# Mutating a minibinder against a cyclic nucleotide-binding protein

The target was a cyclic nucleotide-binding domain-containing protein from Flavobacteriaceae: MQKLREFFKQSGELSEENLDLLLSSCAPKTLPKGQVLLQTNDWVNSIYFIESGFLHYYTNMQDGTRVTLKVVSPNYFWTMLDEFFNQKQTLDTCVALTDVHYCEIKRQDYNQLKSINTTIANFMHSITEQILSNKVKEENDKSKMSVEEKYLDLLEHNPQMVQVVPVGILASYIGTSRETLHRIRRKLSSV

The starting design was a 93-residue minibinder: MSEKKKERLFIFVDIEDGKIIIEGLKFKAKVESSSSDKINVFVKINGNDGKVSEEEVREAIEKTIKEHGIKDYTLTITRLDEDPLKKESEEEQ

Backbone model:
Amino acid sequence: MQKLREFFKQSGELSEENLDLLLSSCAPKTLPKGQVLLQTNDWVNSIYFIESGFLHYYTNMQDGTRVTLKVVSPNYFWTMLDEFFNQKQTLDTCVALTDVHYCEIKRQDYNQLKSINTTIANFMHSITEQILSNKVKEENDKSKMSVEEKYLDLLEHNPQMVQVVPVGILASYIGTSRETLHRIRRKLSSV
Amino acid sequence: MSEKKKERLFIFVDIEDGKIIIEGLKFKAKVESSSSDKINVFVKINGNDGKVSEEEVREAIEKTIKEHGIKDYTLTITRLDEDPLKKESEEEQ
Repeated sequence: MQKLREFFKQSGELSEENLDLLLSSCAPKTLPKGQVLLQTNDWVNSIYFIESGFLHYYTNMQDGTRVTLKVVSPNYFWTMLDEFFNQKQTLDTCVALTDVHYCEIKRQDYNQLKSINTTIANFMHSITEQILSNKVKEENDKSKMSVEEKYLDLLEHNPQMVQVVPVGILASYIGTSRETLHRIRRKLSSV
Repeated sequence: MSEKKKERLFIFVDIEDGKIIIEGLKFKAKVESSSSDKINVFVKINGNDGKVSEEEVREAIEKTIKEHGIKDYTLTITRLDEDPLKKESEEEQ
């Protein structure tokens, strides 16, 4: 939980007492590569902080096609927002692409933390605001950026994703085909 | 300058039918302030057909690094044997 402690210190002016309360509500867990975090018909009862590793969040279309909704990266909080806040079952799947180390805050603990004091409540709201802000940014980038621009952005800002995620999933994430991504890669190569 | 950019090299190695297809992509990226001054070289190896030796792959990577004029670097290598979506596109036919 060292990365989570750093995240909490960085995100606000928390006293050591408030930091200890937050950390006491976070459960560290591991998920081996290929294992499922959440699958269709699961209740989404937690928010997650990914300390290391990557997750594939996707849905299956009726024709059997997988559509990548997100490649979940480390060092951020993430959850399925609608399902978490509205206490719904998910129609989607989230699976480990690598070994994953994460911390989890259950809904009961999330709600209890919000009731302790105004400082902790504001911090808990900021976590969910960050998850929403990241989702909005990703949707805007999909609308405003070319596939080539999205790929270059990943190479610059998330090189580990490019390195560890299979090219088919990466292509699906940025909204293109494997073939187009290979063509972009060849175009960008100078040798 | 208020920020610095540092060169990175991605090397993509595809192994298919006893052949090595290798591509280098060099670009400038913003770096963390506590990072080494060394250029980061990231190598992603896709495939394993049993016909290409590890030495051949290593030599191809070293040649590509040299062709980009890089002498002092960190090296991170990831090997992927299978892409779940690649099999659906009939790559094995």

The site lay mostly in the helices and loops near the target's C-terminus. It combined hydrophobic residues, including Leu155, Pro159, Val162 and Leu188, with polar Glu156 and Gln163 and the positively charged Arg178, Arg185 and Arg186. The binder met this surface with four strands, a loop and its second helix. Below, any residue numbered above 93 is the target's, and lower numbers are the binder's unless stated otherwise.

All structures and outcomes here were computed, and none has been tested experimentally. Each trial mutated the best design up to that point, called the parent sequence, and was compared with it.

Trial 1. F27H was predicted to tighten the binder's hold on the target. In the binder's second strand, Phe27 had rested against Leu155 and Glu156, and His27 touched the same pair, while the binder's Phe10 lost contact with Val162. A smaller, more polar ring may be a better neighbor for a glutamate, although the contacts showed no clear gain to explain the result. F27H was carried forward.

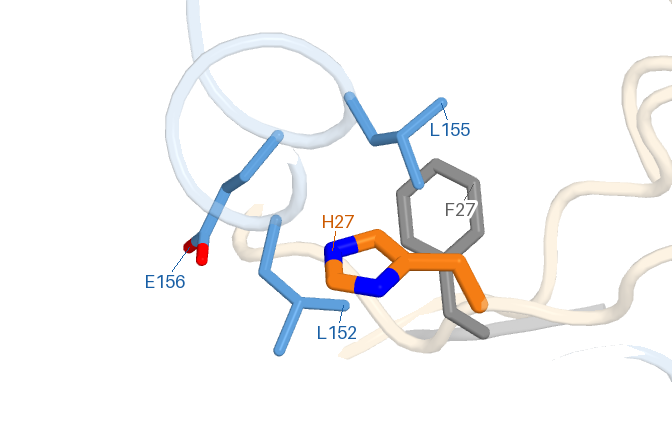
F27H beside target residues Leu152, Leu155 and Glu156, with the old side chain in gray, the new one in orange and the target's residues in blue. Only one of the repeated predictions is pictured each time, with dashes for its possible hydrogen bonds; some don't hold up in repeat predictions, and the text doesn't count them.

Trial 2. Together, D14K and D83E were expected to leave the binder far less able to bind. Asp14 in the first strand had formed a salt bridge with Arg185, and Asp83, in a loop, had formed one with Arg178. The variant could not be placed reliably on the target. Lysine would put a positive charge beside an arginine, and glutamate would push its acid group farther out than aspartate, so either might have been responsible. Both were discarded.

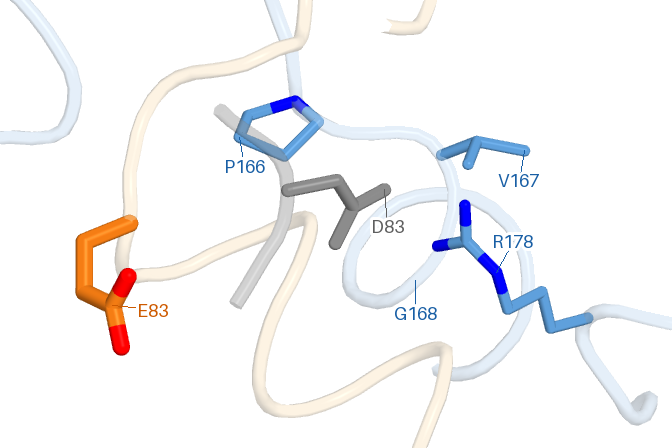
D83E laid onto the parent's pose, near target residues Pro166, Val167, Gly168 and Arg178.

Trial 3. G24A with K44Q seemed to help predicted binding. Ala24 in the second strand preserved glycine's backbone hydrogen bond to Ser189. In the third strand, Lys44 had bonded to the backbone of Val162 and Val165, whereas Gln44 bonded to that of Gln163 and Val165. Elsewhere, Phe10 regained Val162, Thr76 settled against Gln163, and Asp14 lost its salt bridge. A neutral hydrogen-bonding group may suit a spot so close to Arg185, but neither mutation was tested alone. Both joined the parent sequence.

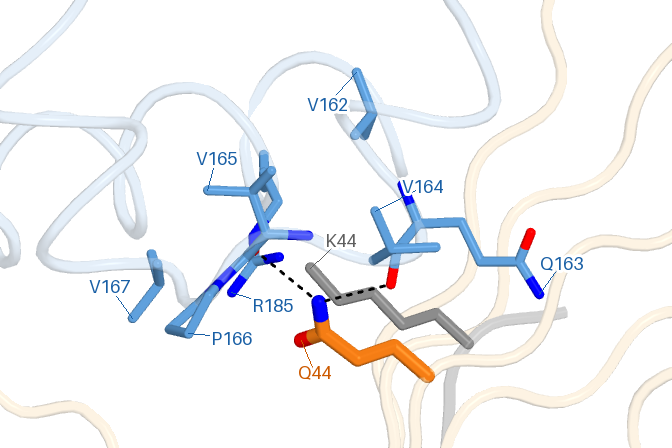
K44Q with the target's stretch from Val162 to Val167, along with Arg185.

Trial 4. With L25M, computed affinity sank below that of the parent sequence. Leu25 in the second strand had nestled among Leu155, Arg185, Leu188 and Ser189. Methionine reached Tyr151 but gave up Arg185, and the binder's Glu23 exchanged its salt bridge to Arg185 for a simple contact with Arg186. The longer, more flexible side chain may have fitted this hollow less well than a branched one. It was not kept.

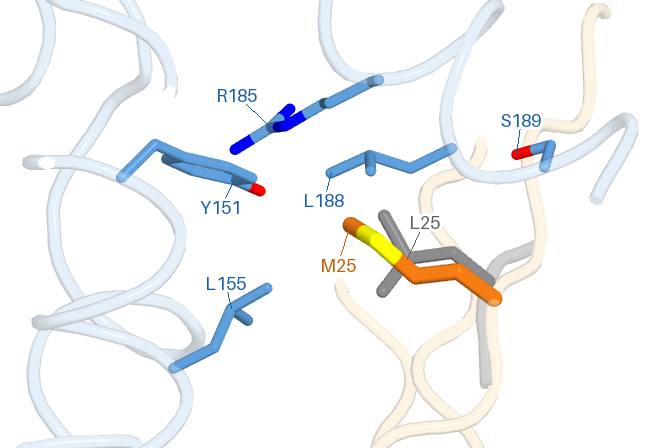
L25M among target residues Tyr151, Leu155, Arg185, Leu188 and Ser189.

Trial 5. The combination of Q44W, L85I and E92K brought a steep decline in predicted affinity. Gln44 had hydrogen-bonded to the backbone of Gln163 and Val165, while neither Leu85 in the second helix nor Glu92 in the tail had a consistent contact in the parent. No dependable complex emerged for the variant. A bulky tryptophan in that polar niche was the likeliest culprit, though the other mutations could have contributed. All three were dropped.

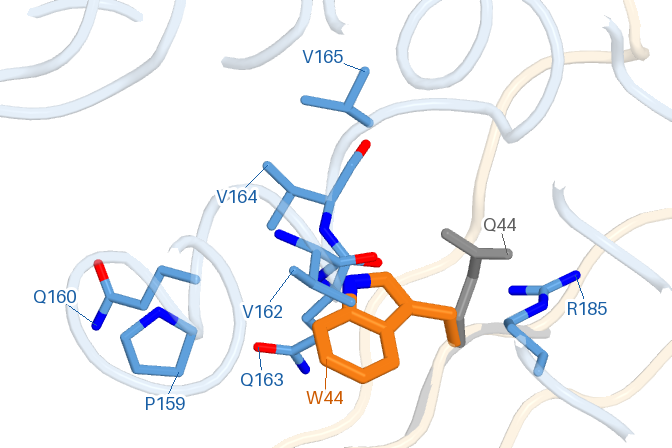
Q44W laid onto the parent's pose, with target residues including Val162, Gln163, Val165 and Arg185.

Trial 6. The L25P form was predicted to perform far worse than the parent sequence. Proline maintained none of leucine's contacts with Leu155, Arg185, Leu188 and Ser189. The losses spread: His27 let go of Leu155 and of a hydrogen bond to Glu156, and Arg8 lost its bond to the Glu156 backbone. Proline lacks a backbone NH and fits strands poorly, so it probably distorted the second strand as well as emptying the hollow. Leu25 stayed.

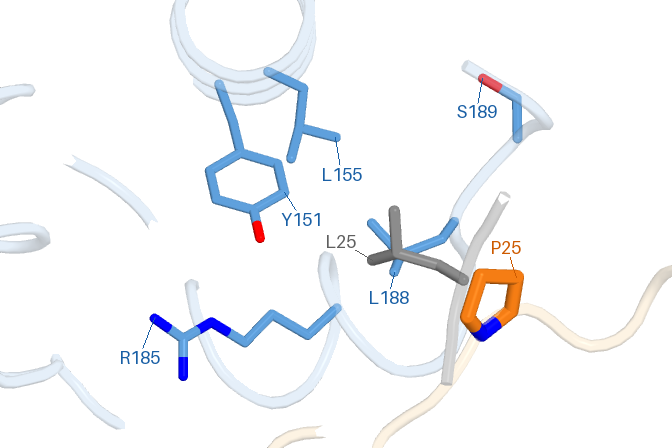
L25P with target residues Tyr151, Leu155, Arg185, Leu188 and Ser189.

Trial 7. F10A and Q44K together left the modelled hold much looser. Phe10 in the first strand had covered Leu155, Pro159 and Val162, and alanine made no lasting contact. Lys44 resumed its earlier bonds to the backbone of Val162 and Val165. Arg8 lost its bonds to the backbone of Leu155 and Glu156, and Leu25 lost Leu155. Salt bridges from Lys5 to Glu156 and from Asp14 to Arg185 apparently could not compensate. Removing the ring probably did much of the harm, but the return to lysine may have added to it. Neither mutation was retained.

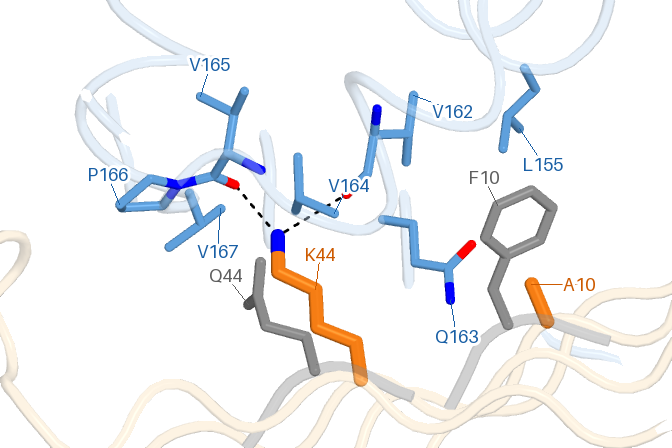
Q44K and F10A, with target residues including Leu155, Val162, Gln163 and Val165.

Trial 8. T78A was expected to make the binder better able to bind. Thr78 in the fourth strand had lain against Gln163 and Val164 and hydrogen-bonded to Gln163. Alanine still touched both residues, and the nearby Thr76 switched from leaning on Gln163 to hydrogen-bonding with it. A small nonpolar side chain may have let the strand sit more comfortably while its neighbor satisfied the glutamine. T78A was carried forward.

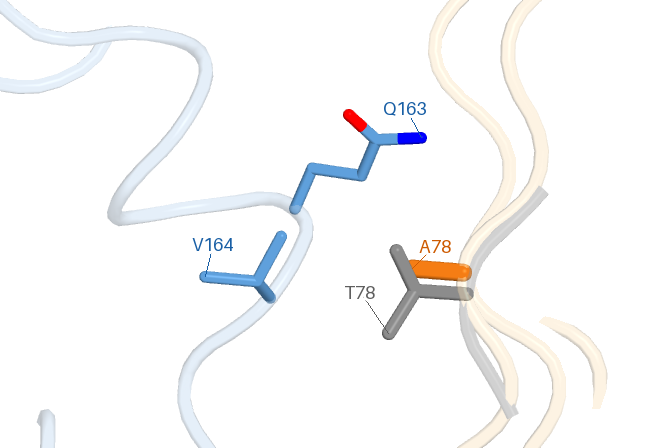
T78A facing target residues Gln163 and Val164.

Trial 9. L80K with L85W seemed to hurt predicted binding badly. Leu80 in the fourth strand had touched Pro166, and lysine added a contact with Val164 and a hydrogen bond to its backbone. Leu85 had by now settled against the target's Arg66, Gly168 and Ile169, and tryptophan extended to the target's His56 and Ser172 too. Glu88 gained a salt bridge to the target's Arg66, while Asp81 lost one to the target's Lys33. These mostly richer contacts did not explain the drop, though a charge on a hydrophobic patch or an oversized ring could have been costly. The pair was rejected.

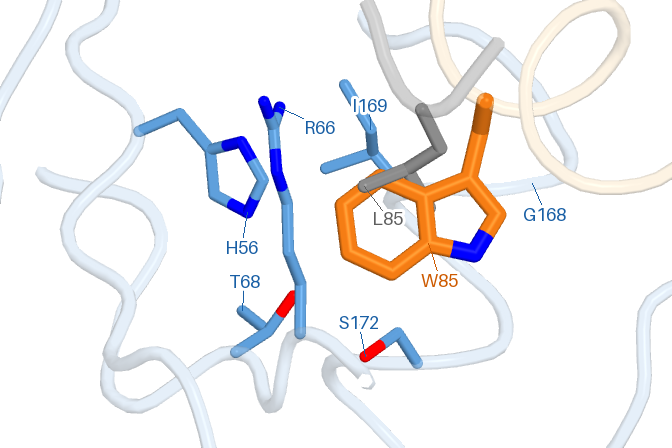
L85W near the target's His56, Arg66, Thr68, Gly168, Ile169 and Ser172.

Trial 10. F10S lowered predicted affinity relative to the parent sequence. Serine lost the ring's contacts with Leu155, Pro159 and Val162. As in trial 7, Arg8 lost its bonds to the target's backbone, Leu25 came away from Leu155, and Lys5 paired with Glu156. Seeing this pattern from a single mutation suggested that Phe10 both covers the hydrophobic patch and helps hold its neighbors in position. Phe10 stayed.

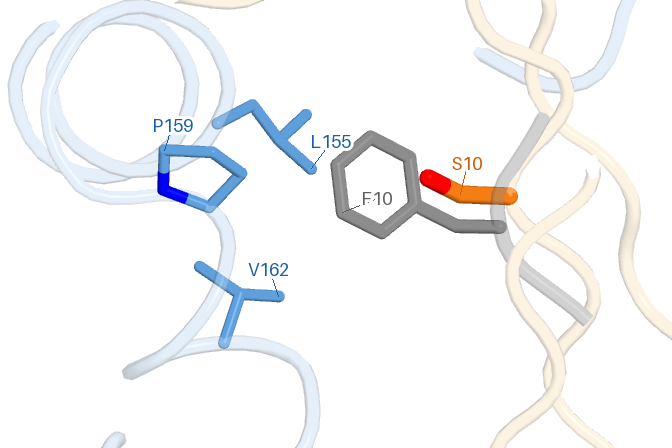
F10S opposite target residues Leu155, Pro159 and Val162.

Trial 11. V43Y produced a large decline in computed affinity. Val43 in the third strand had hydrogen-bonded to Gln163 through its backbone, whereas Tyr43 only grazed that residue. Arg8 lost its grip on Leu155, Glu156 and Pro159, and new contacts appeared from Lys5 to Glu156 and His157 and from Ala29 to Pro159. This rearrangement suggested that the large ring had shifted the way the whole sheet met the target. It was discarded.

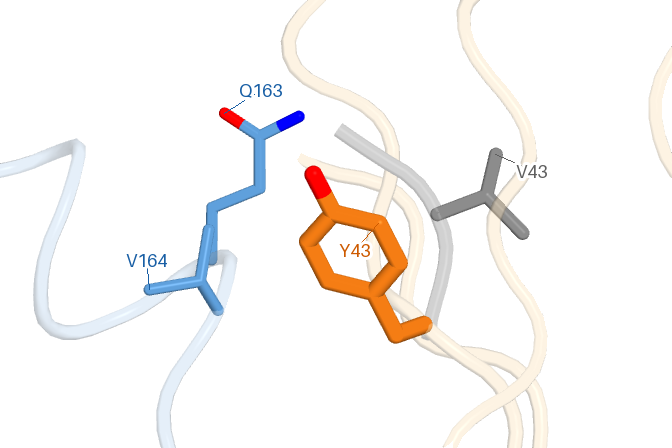
V43Y near target residues Gln163 and Val164, with the old binder laid onto the new pose.

Trial 12. The E23H form was predicted to perform on a par with the parent sequence. Glu23 in the second strand had formed a salt bridge with Arg185, and histidine rested against Arg186 instead. Either the salt bridge was worth little or the new contact made up for it. The parent was unchanged.

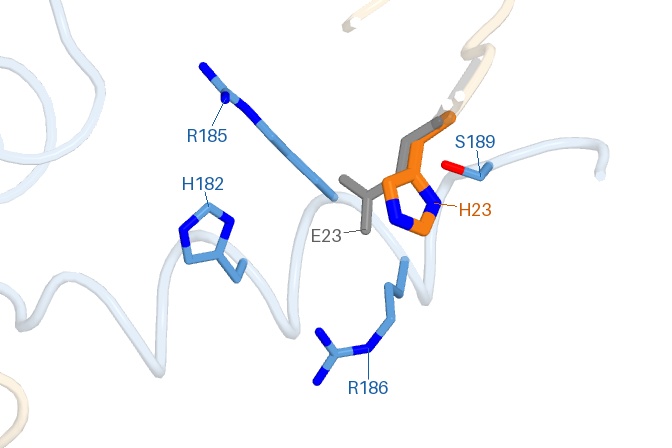
E23H near target residues His182, Arg185, Arg186 and Ser189.

Trial 13. E23H, L25V and R79F together left the predicted hold about as it was. His23 again traded the Arg185 salt bridge for contact with Arg186. Val25 kept leucine's contact with Leu188 but no longer reached Leu155, and position 79 in the fourth strand only brushed the target's Lys33 as either arginine or phenylalanine. A smaller branched side chain therefore appeared tolerable at position 25, at least in this combination. None of the three was adopted.

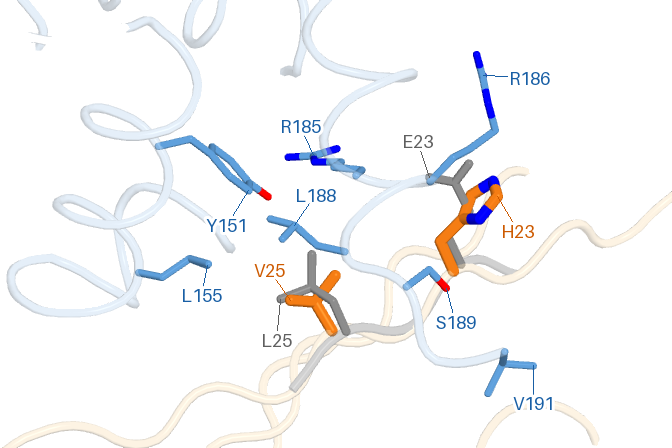
L25V and E23H, with target residues including Leu155, Arg185, Arg186 and Leu188.

Trial 14. The variant with D14Q and K28N was expected to bind about as well as the parent sequence. Asp14 had no persistent contact in this parent, and neither did glutamine. Position 28 in the second strand lay at the fringe of Glu156 before and after. Leu85 lost contact with the target's Arg66 at no evident cost. Both mutations probably had too little involvement with the target to matter, and they were left behind.

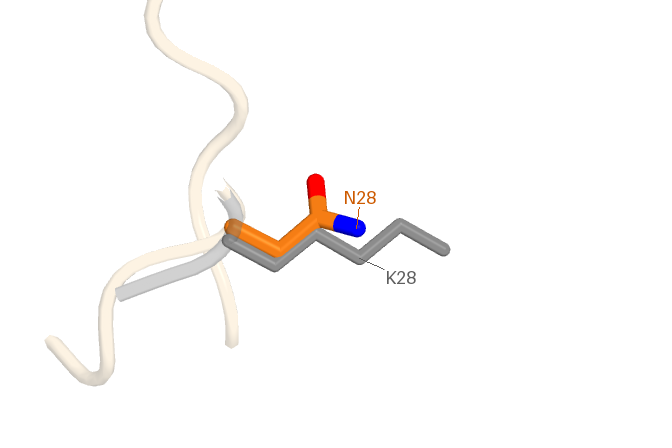
K28N, with no target residue close enough to be drawn.

Trial 15. F12G with D81E seemed to do severe harm to predicted binding. Phe12 in the first strand had lain against Val162 and Arg185, and Asp81, in a loop, had paired with the target's Lys33. The variant had no well-defined position on the target. Glycine removes the entire ring and tends to destabilize strands, making it a likelier cause than the modest lengthening of an acid, although the two were not separated. Both were dropped.

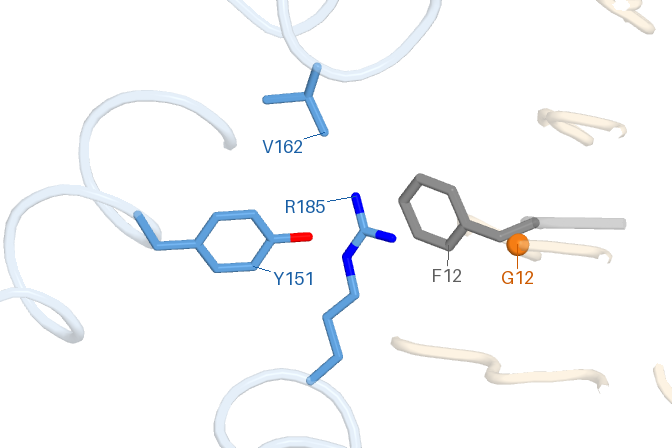
F12G beside target residues Tyr151, Val162 and Arg185.

Trial 16. With L25I, K30L and T76S, computed affinity rose above that of the parent sequence. Leu25 had touched Leu155 and Leu188, while Ile25 touched Arg185 and Leu188, and Asp14 recovered its salt bridge to Arg185. Leu30 in the second strand kept lysine's backbone hydrogen bond to Glu156, and Ser76 in the fourth kept threonine's backbone and side-chain bonds to Gln163. Isoleucine is well suited to strands and made the most visible change, but the gain could not be assigned to it alone. All three were carried forward.

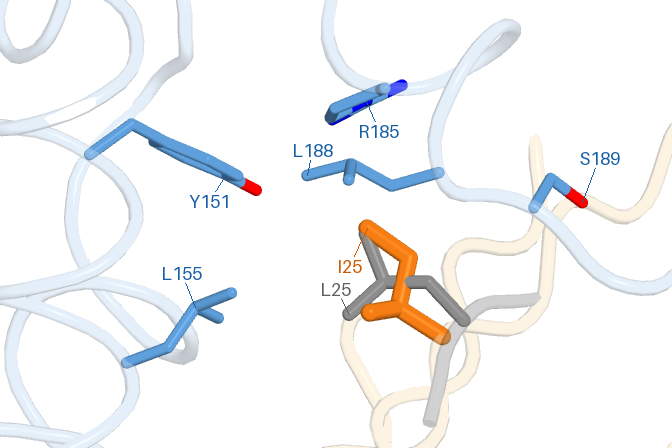
L25I among target residues Tyr151, Leu155, Arg185, Leu188 and Ser189.

Trial 17. E23H with F42L showed no real departure from the parent sequence in predicted affinity. His23 touched Arg186 and Ser189 in place of the Arg185 salt bridge, and Asp14 lost its bridge to that arginine too. In the third strand, Leu42 met Pro159 and Gln163 just as phenylalanine had. The result suggested that charge pairing with Arg185 was dispensable. The pair was not kept.

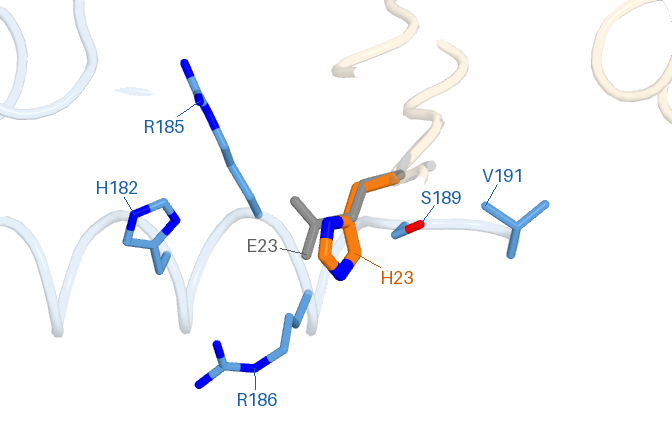
E23H with target residues His182, Arg185, Arg186, Ser189 and Val191.

Trial 18. The F42L form was predicted to perform about as well as the parent sequence. Leucine preserved the contacts with Pro159 and Gln163, implying that a hydrophobic side chain was enough here and that it need not be aromatic. Phe42 remained.

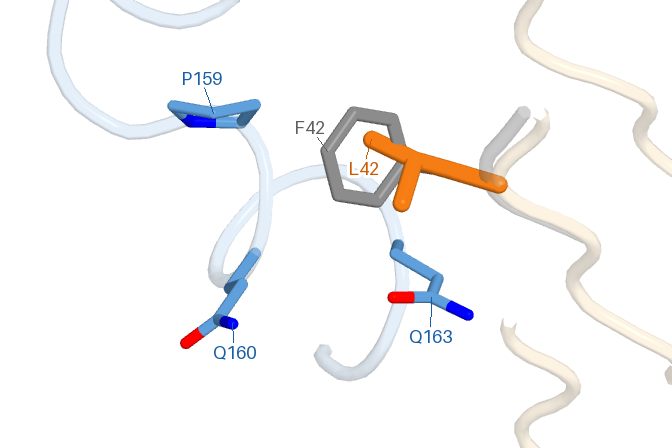
F42L against target residues Pro159, Gln160 and Gln163.

The best design overall came from trial 16 and carried G24A, L25I, F27H, K30L, K44Q, T76S and T78A. It was predicted to bind far better than the starting design, with a confidently modelled interface.

Its sequence was: MSEKKKERLFIFVDIEDGKIIIEAIKHKALVESSSSDKINVFVQINGNDGKVSEEEVREAIEKTIKEHGIKDYTLSIARLDEDPLKKESEEEQ

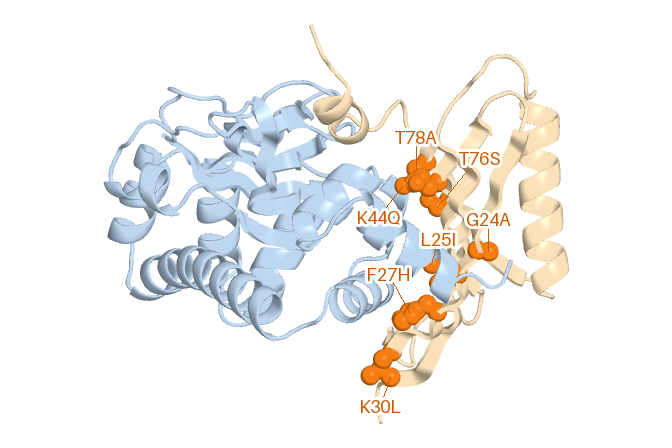
The whole final complex, with the target in pale blue, the binder in pale orange and the side chains that differ from the start as orange spheres.

For this target, the predictions favored hydrophobic cover from the binder's sheet. Phe10 lay over Leu155, Pro159 and Val162, with Arg8 bonding to the target's backbone beside it, and Phe12 spanned Val162 and Arg185. Position 25 suited a branched aliphatic side chain against Leu188, position 27 preferred histidine to phenylalanine beside Glu156, and position 42 accepted leucine or phenylalanine.

Around Gln163, the favored designs used compact side chains and hydrogen bonds, with valine at 43, glutamine at 44, serine at 76 and alanine at 78. Farther along, they retained Leu80 and Leu85 against the target's stretch from Val164 to Ile169, and Asp83 paired with Arg178. Salt bridges to Arg185 appeared optional.

The predictions argued against a small residue at position 10, methionine or proline at 25, and tyrosine at 43. Glycine at 12, lysine at 14 or 80, and tryptophan at 44 or 85 also deserve caution, though each was tried only alongside other mutations. Throughout, a good fit to the hydrophobic patches and the target's exposed backbone appeared to count for more than extra contacts.